Mutations in a nanobody designed against a bacterial MarR family protein

Target, a bacterial MarR family protein: MAIQEKEPGFPFYVASRLISQAYREPLEALGLTYPQYLVMLCLWEEDGLMVSQIGDKLSLDSGTLTPLLKRLEAMNLVKRERSEEDERRVEMSRPEIA

Starting nanobody, the binder (both chains are numbered sequentially, without an antibody numbering scheme): QVQLVESGGGLVQAGGSLRLSCAASGSISIILRMGWYRQAPGKQREVVATSPLFGGTNYADSVKGRFTISRDNDKNTVDLQMNNLKPEDTADYYCRADSFRKGEPGKYYWGQGTQVTVSS

The predicted pose of the binder on its target:
Amino acid sequence: MAIQEKEPGFPFYVASRLISQAYREPLEALGLTYPQYLVMLCLWEEDGLMVSQIGDKLSLDSGTLTPLLKRLEAMNLVKRERSEEDERRVEMSRPEIA
Amino acid sequence: QVQLVESGGGLVQAGGSLRLSCAASGSISIILRMGWYRQAPGKQREVVATSPLFGGTNYADSVKGRFTISRDNDKNTVDLQMNNLKPEDTADYYCRADSFRKGEPGKYYWGQGTQVTVSS
């Protein structure tokens, strides 16, 4: 067998594809990408995170995160707030609605 | 519109158990997250346990090991098994659902609550 025995990254590639396939239909119905869902998991565990902190947790840079977060904001799933402790900081948090 | 109906509250002795249930009904989108919150008299509402669509459940530190949240995505129900109850668990317990549809803003729904009283 060629690829499985020769390429040490291949099992991780396959696992990633299978997980993405299993989540695709429910996430598509929600209008969410998988990275967006992972952002929601982070904020559900710890609210009030800076963009850089979310990036550290997910191994994503700010260039990838910024447009992703803007879409989540437009969907009313996150909001940007200035920190009361340091007004120069902008934190992502969950809105409380209803 | 999603409606949430809680049940299973009541009066129980310390050390006892109760099981709360919440059923979502109505014009149902996929529910991204369901959970239980509680509010004791004179206190702010606090999270007890949550269950996302995928992945692991989360619990408040004060209930870890005693409470278990379980979710049935086919029935759109979320239950809270509460064991080894203590008087400090006395509160109104509220179900919450985060419900979404592609192309629409997210909506968050609350139930009307169910009272749990734990006597010593």
């Amino acid at each position: 067998m060629a690829i499985q025995e020769k390429e040490p990254g291949f099992p991780f590639y396959v696992a990633s594809r299978l997980i993405s396939q299993a989540y695709r239909e429910p996430l598509e119905a929600l209008g969410l990408t998988y990275p967006q869902y992972l952002v929601m998991l982070c904020l559900w565990e710890e609210d009030g995170l800076m963009v850089s902190q979310i990036g550290d947790k997910l191994s994503l840079d700010s260039g990838t995160l910024t447009p992703l977060l803007k879409r989540l904001e437009a969907m009313n799933l996150v909001k940007r707030e200035r920190s009361e402790e340091d007004e120069r900081r902008v934190e992502m948090s969950r809105p409380e609605i209803a | 519109q999603v409606q949430l109906v809680e049940s299973g509250g009541g009066l129980v002795q310390a050390g006892g158990s109760l099981r709360l249930s919440c059923a979502a009904s109505g014009s149902i989108s996929i529910i991204l997250r369901m959970g239980w919150y509680r509010q004791a008299p004179g206190k702010q509402r606090e999270v007890v346990a949550t269950s996302p669509l995928f992945g692991g459940t989360n619990y408040a530190d004060s209930v870890k090991g005693r409470f278990t949240i379980s979710r049935d995505n086919d029935k759109n129900t979320v239950d809270l098994q509460m064991n080894n109850l203590k008087p400090e668990d006395t509160a109104d317990y509220y179900c919450r659902a985060d419900s979404f549809r592609k192309g629409e803003p997210g909506k968050y729904y609350w139930g009307q609550g169910t009272q749990v009283t734990v006597s010593s």

All structures and binding effects described here were model predictions, and experiments might show something different.

Design 1. The first mutation, Tyr108 to Val, replaced a large aromatic residue in the binder's CDR3 with a small branched one. The starting nanobody, which served as the running best, could not be placed reliably on the target, so none of its residues had known partners. The mutant came out behind in the prediction. Its position was also uncertain, leaving no contacts to explain the result.

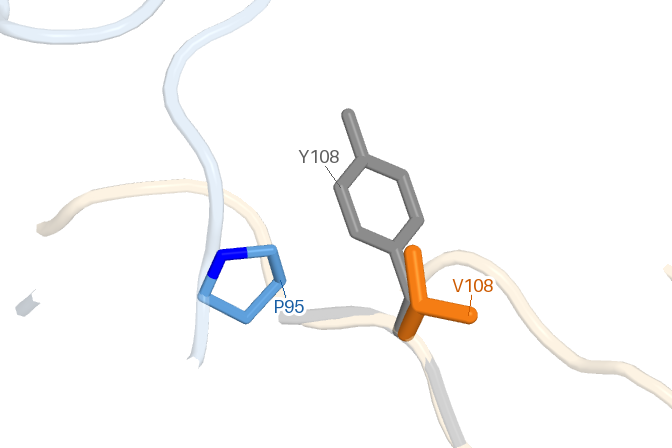
Tyr108 to Val near target Pro95, with the earlier binder overlaid on the new pose; in all close-ups the old side chain is gray, the new one orange and target residues blue. Dashes in these pictures mark polar contacts in a single prediction; the text follows the consensus of the predictions, so the two can differ.

Design 2. Asn58 to Phe in CDR2 was combined with Pro105 to Leu in CDR3, adding hydrophobic surface to two loops of the binder. The pair was predicted to bind more weakly than the running best. No dependable binding geometry emerged, and the two effects could not be separated.

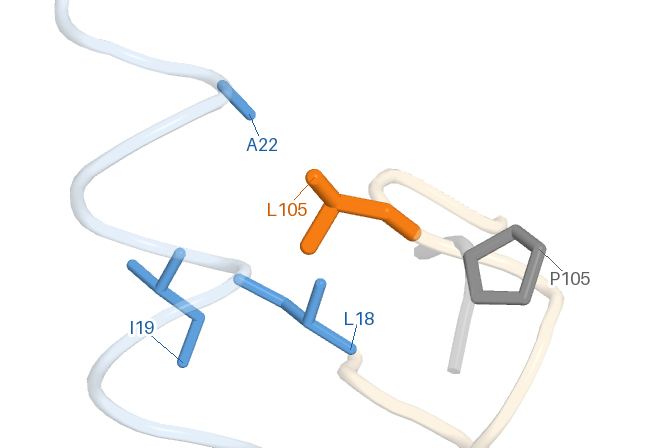
Pro105 to Leu with target Leu18, Ile19 and Ala22, the earlier binder overlaid on the new pose.

Design 3. Tyr108 to Asn put a short polar amide in place of the CDR3 ring. The prediction placed this design behind the running best. Since neither a small hydrophobic nor a small polar residue had helped, the ring itself may have been useful, although the complex remained too uncertain to show how.

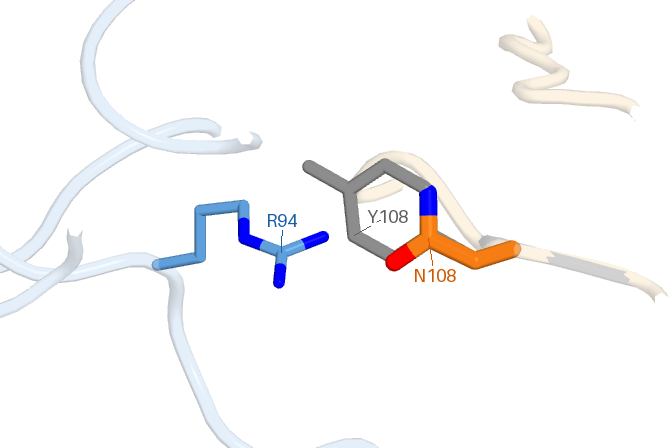
Tyr108 to Asn near target Arg94, the earlier binder overlaid on the new pose.

Design 4. Two neighbours in the binder's CDR3 changed together, Pro105 to Ile and Gly106 to Asp. Weaker binding was predicted, again without a settled placement. Proline restricts a backbone and glycine permits unusual turns, so losing both might have altered the loop's shape.

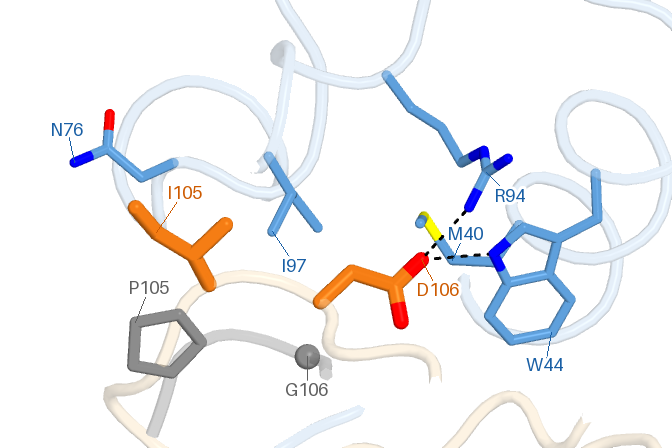
Pro105 to Ile and Gly106 to Asp with target Met40, Trp44, Asn76, Arg94 and Ile97, the earlier binder overlaid on the new pose.

Design 5. In the binder's CDR1, Leu32 to Phe enlarged a hydrophobic side chain and made it aromatic. This design came out behind in the prediction. The model offered no trustworthy contacts for either residue, so the cause was unclear.

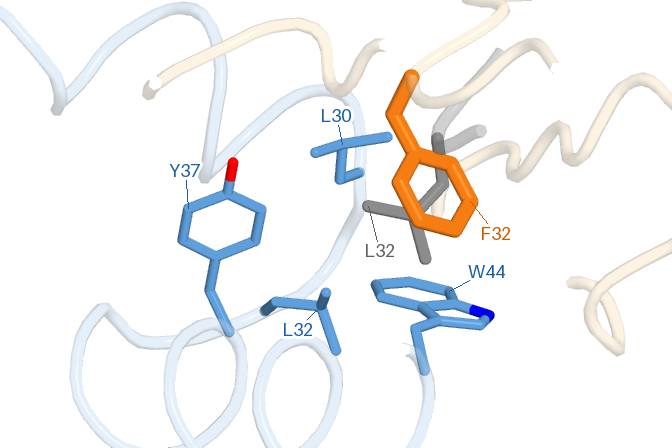
Binder Leu32 to Phe with target Leu30, Leu32, Tyr37 and Trp44.

Design 6. Gly106 to Thr and Tyr108 to His gave CDR3 a branched residue in place of glycine and a smaller, more polar ring. The double mutant was predicted to bind more weakly. Its orientation was unresolved, and either mutation could have been responsible.

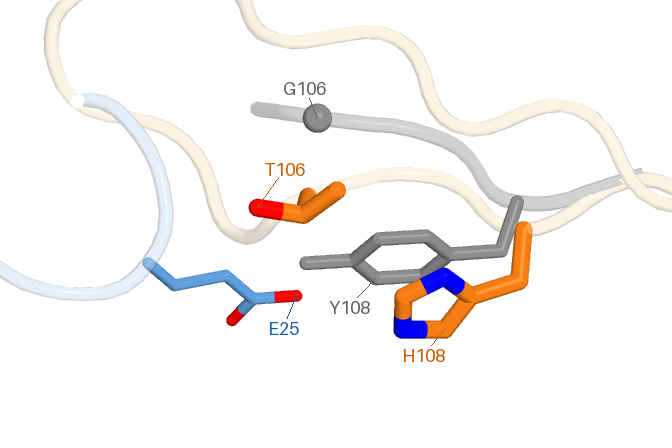
Gly106 to Thr and Tyr108 to His with target Glu25, the earlier binder overlaid on the new pose.

Design 7. Phe100 to Tyr added a single hydroxyl group to a CDR3 ring. In the prediction, it fell behind the running best. A hydroxyl is costly to bury without a hydrogen-bond partner, but the modelled complex was too doubtful to establish that this had happened.

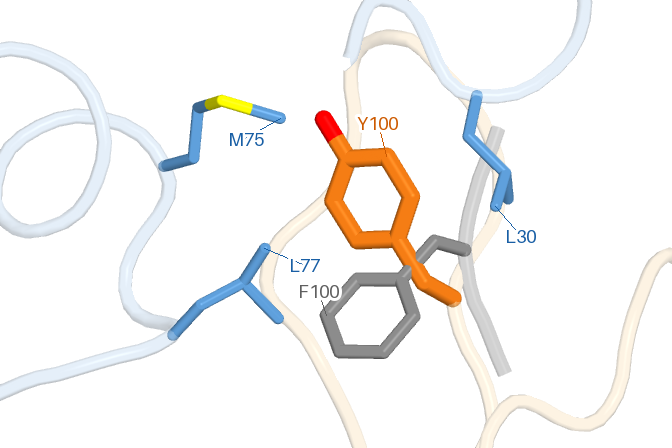
Phe100 to Tyr with target Leu30, Met75 and Leu77.

Design 8. Pro52 to Leu freed the backbone in CDR2, while Tyr108 to Ser removed the ring in CDR3. Together they were predicted to weaken binding. This agreed with the earlier replacements of Tyr108, though the second mutation and the lack of a reliable structure prevented a firm attribution.

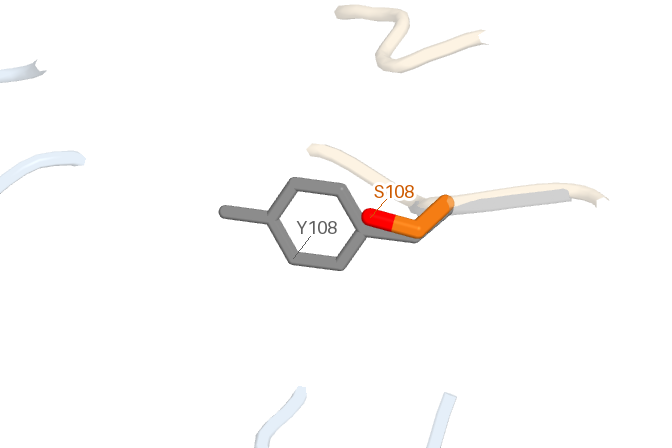
Tyr108 to Ser, the earlier binder overlaid on the new pose, with no target residue close enough to be drawn.

Design 9. Gly55 to Asp introduced a negative charge at a flexible point in the binder's CDR2. The design came out behind in the prediction. It had no well-defined place on the target, so contacts could not account for the result.

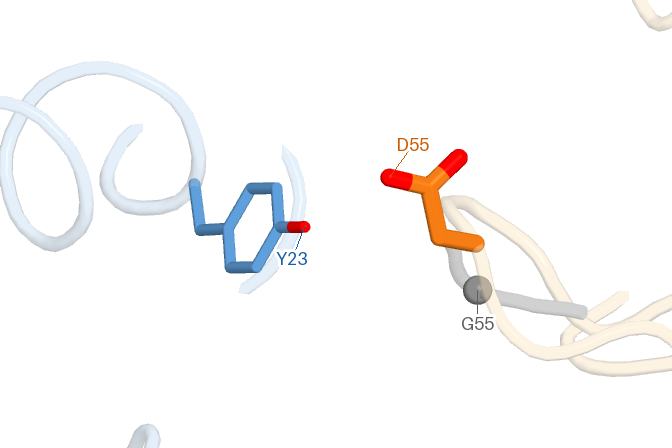
Gly55 to Asp near target Tyr23.

Design 10. Arg33 to Asp exchanged a long, positive side chain in CDR1 for a short, negative one. The model predicted weaker binding than for the running best. Reversing the charge left the nanobody's position as uncertain as before.

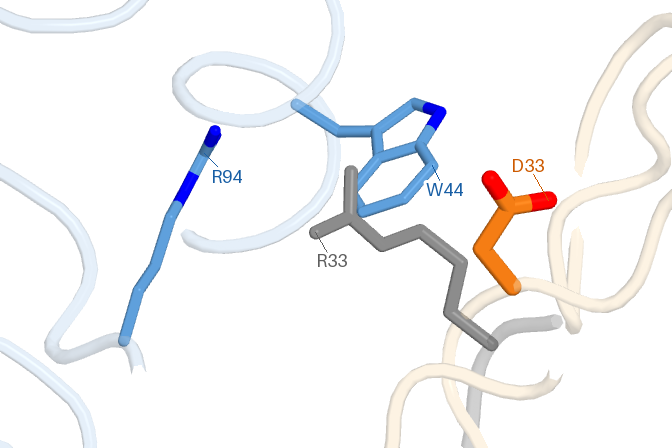
Arg33 to Asp with target Trp44 and Arg94.

Design 11. Arg33 to Ala reduced the same side chain, whose partners were still unknown, to a methyl group. This design was predicted to bind much more tightly and became the running best. A defined complex now appeared, in which Ala33 rested against the target's Trp44. Arginine had probably been too large or too polar to sit beside that indole ring. Because aspartate had not helped, the site seemed to need a residue that was uncharged as well as small.

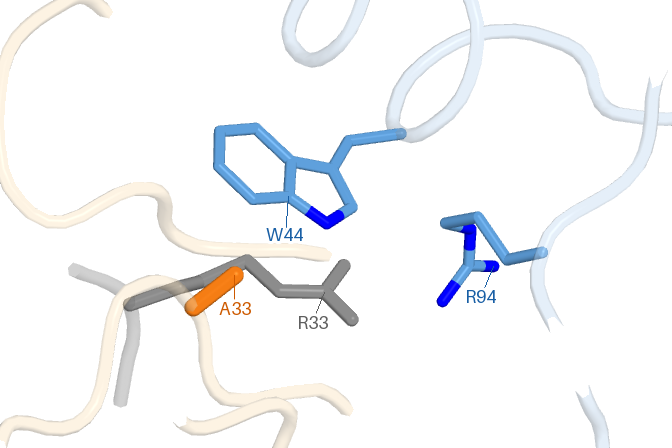
Arg33 to Ala with target Trp44 and Arg94.

Design 12. With Ala33 carried forward, the binder's Leu32 was mutated to Ile. The leucine had packed against the target's own Leu32 and its Trp44. The mutant came out behind in the prediction. Isoleucine kept the contact with Trp44 but touched target Leu30 instead of Leu32. The two side chains are equal in size and similarly hydrophobic, so the difference probably lay in shape, with branching near the backbone fitting this surface less well.

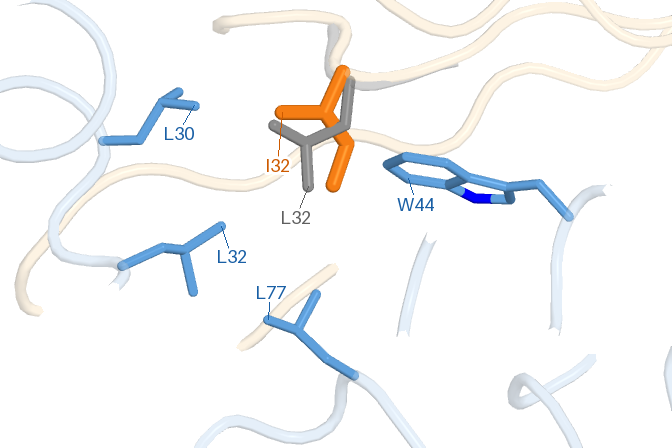
Binder Leu32 to Ile with target Leu30, Leu32, Trp44 and Leu77.

Design 13. Ile30 to Ser in CDR1 was paired with Asn58 to Phe in CDR2. The isoleucine had lain against target Leu30, and the asparagine against target Glu45. Tighter binding was predicted, and both mutations were carried forward in a new running best. Ser30 only grazed Leu30, whereas Phe58 packed against Leu41, Trp44 and Glu45 on a target helix, and the binder's Thr50 also reached Trp44. Broader coverage of this largely hydrophobic patch was a plausible reason, although neither mutation was tested alone. Phe58 had brought no predicted gain in design 2, where it had a different companion and Arg33 was still present.

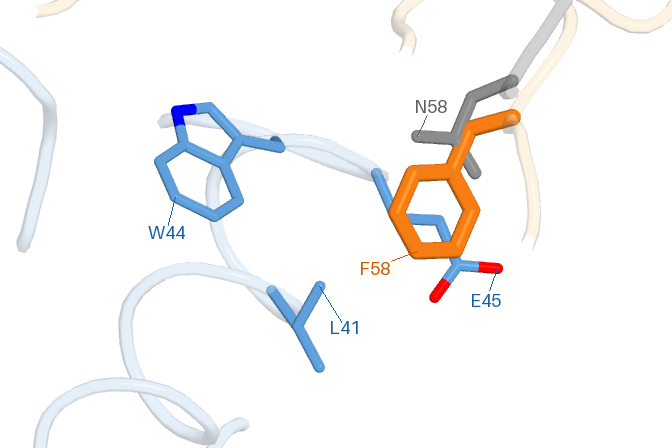
Asn58 to Phe with target Leu41, Trp44 and Glu45.

Design 14. Ser30 to Tyr and Gly106 to Leu enlarged two small binder residues. The serine had been in marginal contact with target Leu30, while the glycine backbone had formed hydrogen bonds to target Asn76 and the backbone of Met75. The prediction put this design behind the running best. Tyr30 packed against target Pro26, Ala29 and Leu30, and Leu106 kept the Met75 bond and touched Leu77 but lost the bond to Asn76. Elsewhere, the binder's Leu32 moved from target Leu32 to target Leu30 and Tyr37. The binder's Tyr37 traded its hydrogen bond to target Arg94 for contact with Ile97, and binder Arg96 lost its bond to the backbone of target Pro95. The added bulk apparently shifted the interface, and the new packing may not have repaid the lost hydrogen bonds.

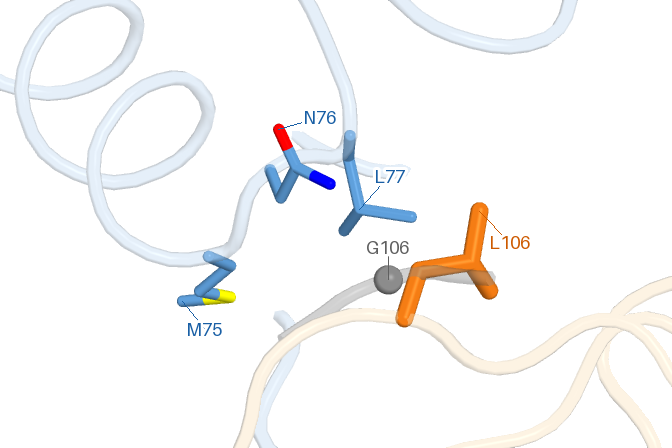
Gly106 to Leu with target Met75, Asn76 and Leu77.

Design 15. Pro105 to Leu was made on its own, at a CDR3 position that had only brushed the target's Met75 and Asn76. Predicted binding was essentially unchanged, and the running best kept its proline. Leucine packed more fully against both residues. That gain may have been offset by a looser loop, or this spot may simply have contributed little.

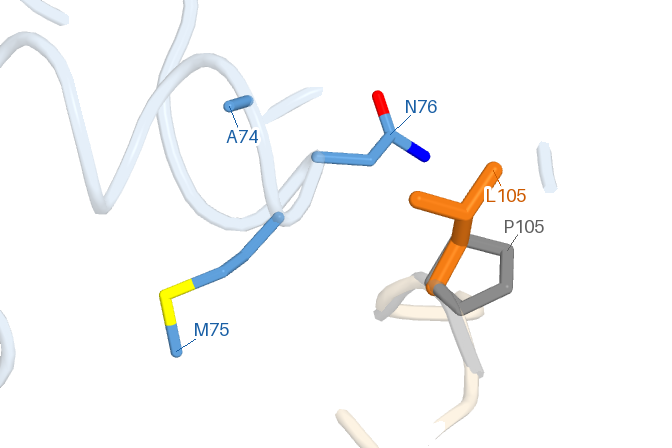
Pro105 to Leu with target Ala74, Met75 and Asn76.

Design 16. Asp98 to Tyr and Pro105 to Met both altered CDR3. The aspartate had formed a hydrogen bond with target Trp44 and a salt bridge with target Arg94, while the proline lay lightly against Met75 and Asn76. This design came out far behind in the prediction, and the model could no longer place it with confidence. Since position 105 had tolerated leucine, the loss of Asp98 was the likelier cause, though it was not isolated. A compact carboxylate can accept a hydrogen bond from an indole while pairing with an arginine, a double role that a bulky, neutral tyrosine cannot fill.

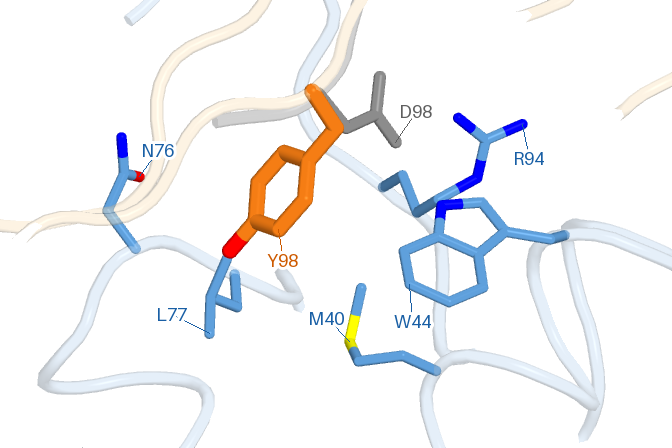
Asp98 to Tyr with target Met40, Trp44, Asn76, Leu77 and Arg94, the mutant overlaid on the earlier design's pose.

Design 17. Phe58 to Lys in CDR2 was combined with Arg101 to Val in CDR3. The phenylalanine had covered target Leu41, Trp44 and Glu45, and the arginine had made only slight contact with target Leu30. The pair was predicted to bind more weakly. Lys58 still touched Leu41 and Glu45 but no longer Trp44. Val101 remained at the fringe of Leu30, which the binder's Leu32 now also contacted. Losing the ring against Trp44 was the most evident explanation, although a contribution from Val101 could not be excluded.

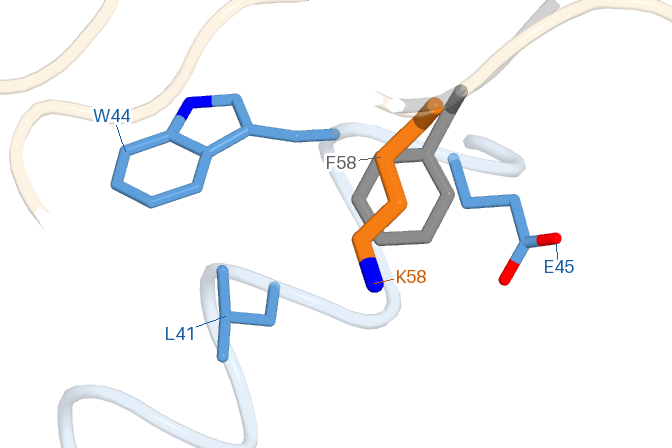
Phe58 to Lys with target Leu41, Trp44 and Glu45.

Design 18. Ala33 to Leu placed a larger hydrophobic side chain where the binder's methyl group had met target Trp44. Much weaker binding was predicted. Leu33 still packed against Trp44, but the binder's Phe58 lost its contact with that ring. The leucine probably acted as a wedge, holding the neighbouring binder surface away. Taken with the arginine and aspartate results, this suggested a tight space in which hydrophobic character alone was not enough.

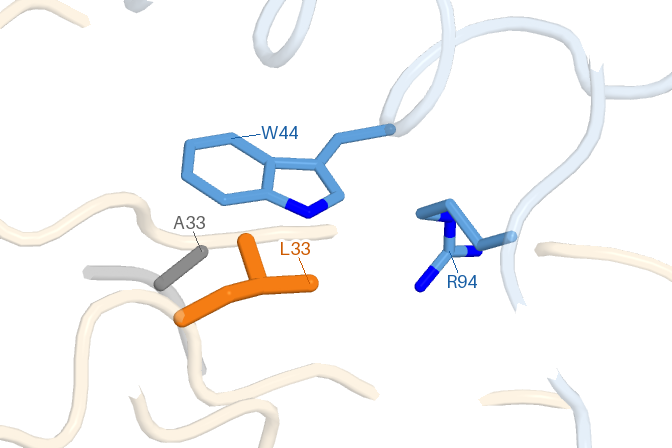
Ala33 to Leu with target Trp44 and Arg94.

Design 19. Phe58 to Arg, as a single mutation, put a positive charge in place of the ring that had lain on target Leu41, Trp44 and Glu45. It came out behind the running best in the prediction. Like lysine, arginine retained Leu41 and Glu45 and lost Trp44, and the binder's Leu32 again gained contact with target Leu30. Neither basic residue formed a salt bridge with Glu45 in the models. Aromatic packing against Trp44 therefore appeared to be worth more here than an opposite charge near the glutamate.

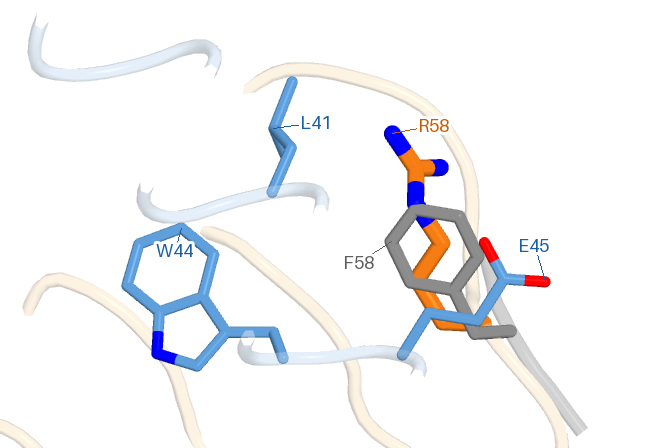
Phe58 to Arg with target Leu41, Trp44 and Glu45.

The best design overall was design 13, which carried Ile30 to Ser, Arg33 to Ala and Asn58 to Phe. It was predicted to bind much more tightly than the starting nanobody, although its interface was modelled with only moderate confidence.

Final sequence: QVQLVESGGGLVQAGGSLRLSCAASGSISSILAMGWYRQAPGKQREVVATSPLFGGTFYADSVKGRFTISRDNDKNTVDLQMNNLKPEDTADYYCRADSFRKGEPGKYYWGQGTQVTVSS

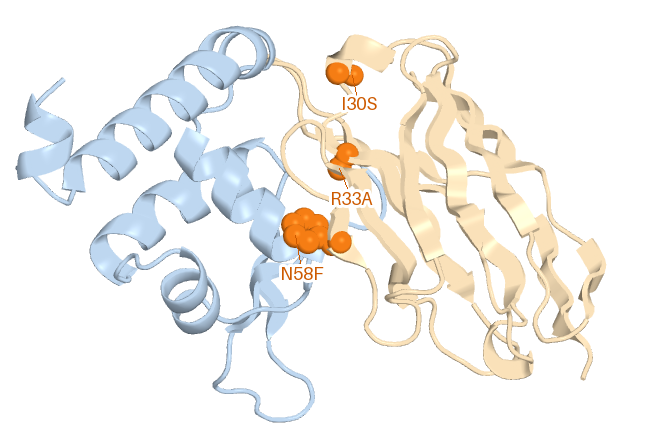
The whole final complex, with the target in pale blue, the binder in pale orange and the side chains that differ from the start as orange spheres.

The predictions favored a binder that fitted closely around the target's Trp44. Binder Leu32, Ala33, Thr50, Pro52 and Phe58 all packed against this residue. The clearest preference was for a very small, uncharged side chain at position 33, with leucine preferred at 32 and an aromatic ring at 58. A short acidic residue at 98 also appeared important, linking target Trp44 and Arg94.

Hydrophobic target surfaces nearby were covered by aromatic residues. The binder's Phe54, whose replacement was never tested, lay against target Tyr23, Pro26, Leu27 and Tyr37, and binder Phe100 against target Leu30, Gly31, Leu32, Met75 and Leu77. The target's loops were held largely through hydrogen bonds to their backbone, from binder Lys102 to Leu30 at the adjoining helix end, Gly106 to Met75, Tyr108 to Asn76 and Leu77, Arg96 to Pro95, and Trp110 to Glu96. These contacts gave reason to keep Phe100, Gly106 and Tyr108, although their replacements had been made only before a defined complex appeared or alongside another mutation.

The predictions argued against bulk or charge at binder position 33, a basic residue at 58 and, less directly, loss of the carboxylate at 98. Extra packing brought no predicted gain at 105 and came with weaker predicted binding when 30 and 106 were enlarged together. What they favored was close packing on Trp44 that left the surrounding hydrogen bonds intact.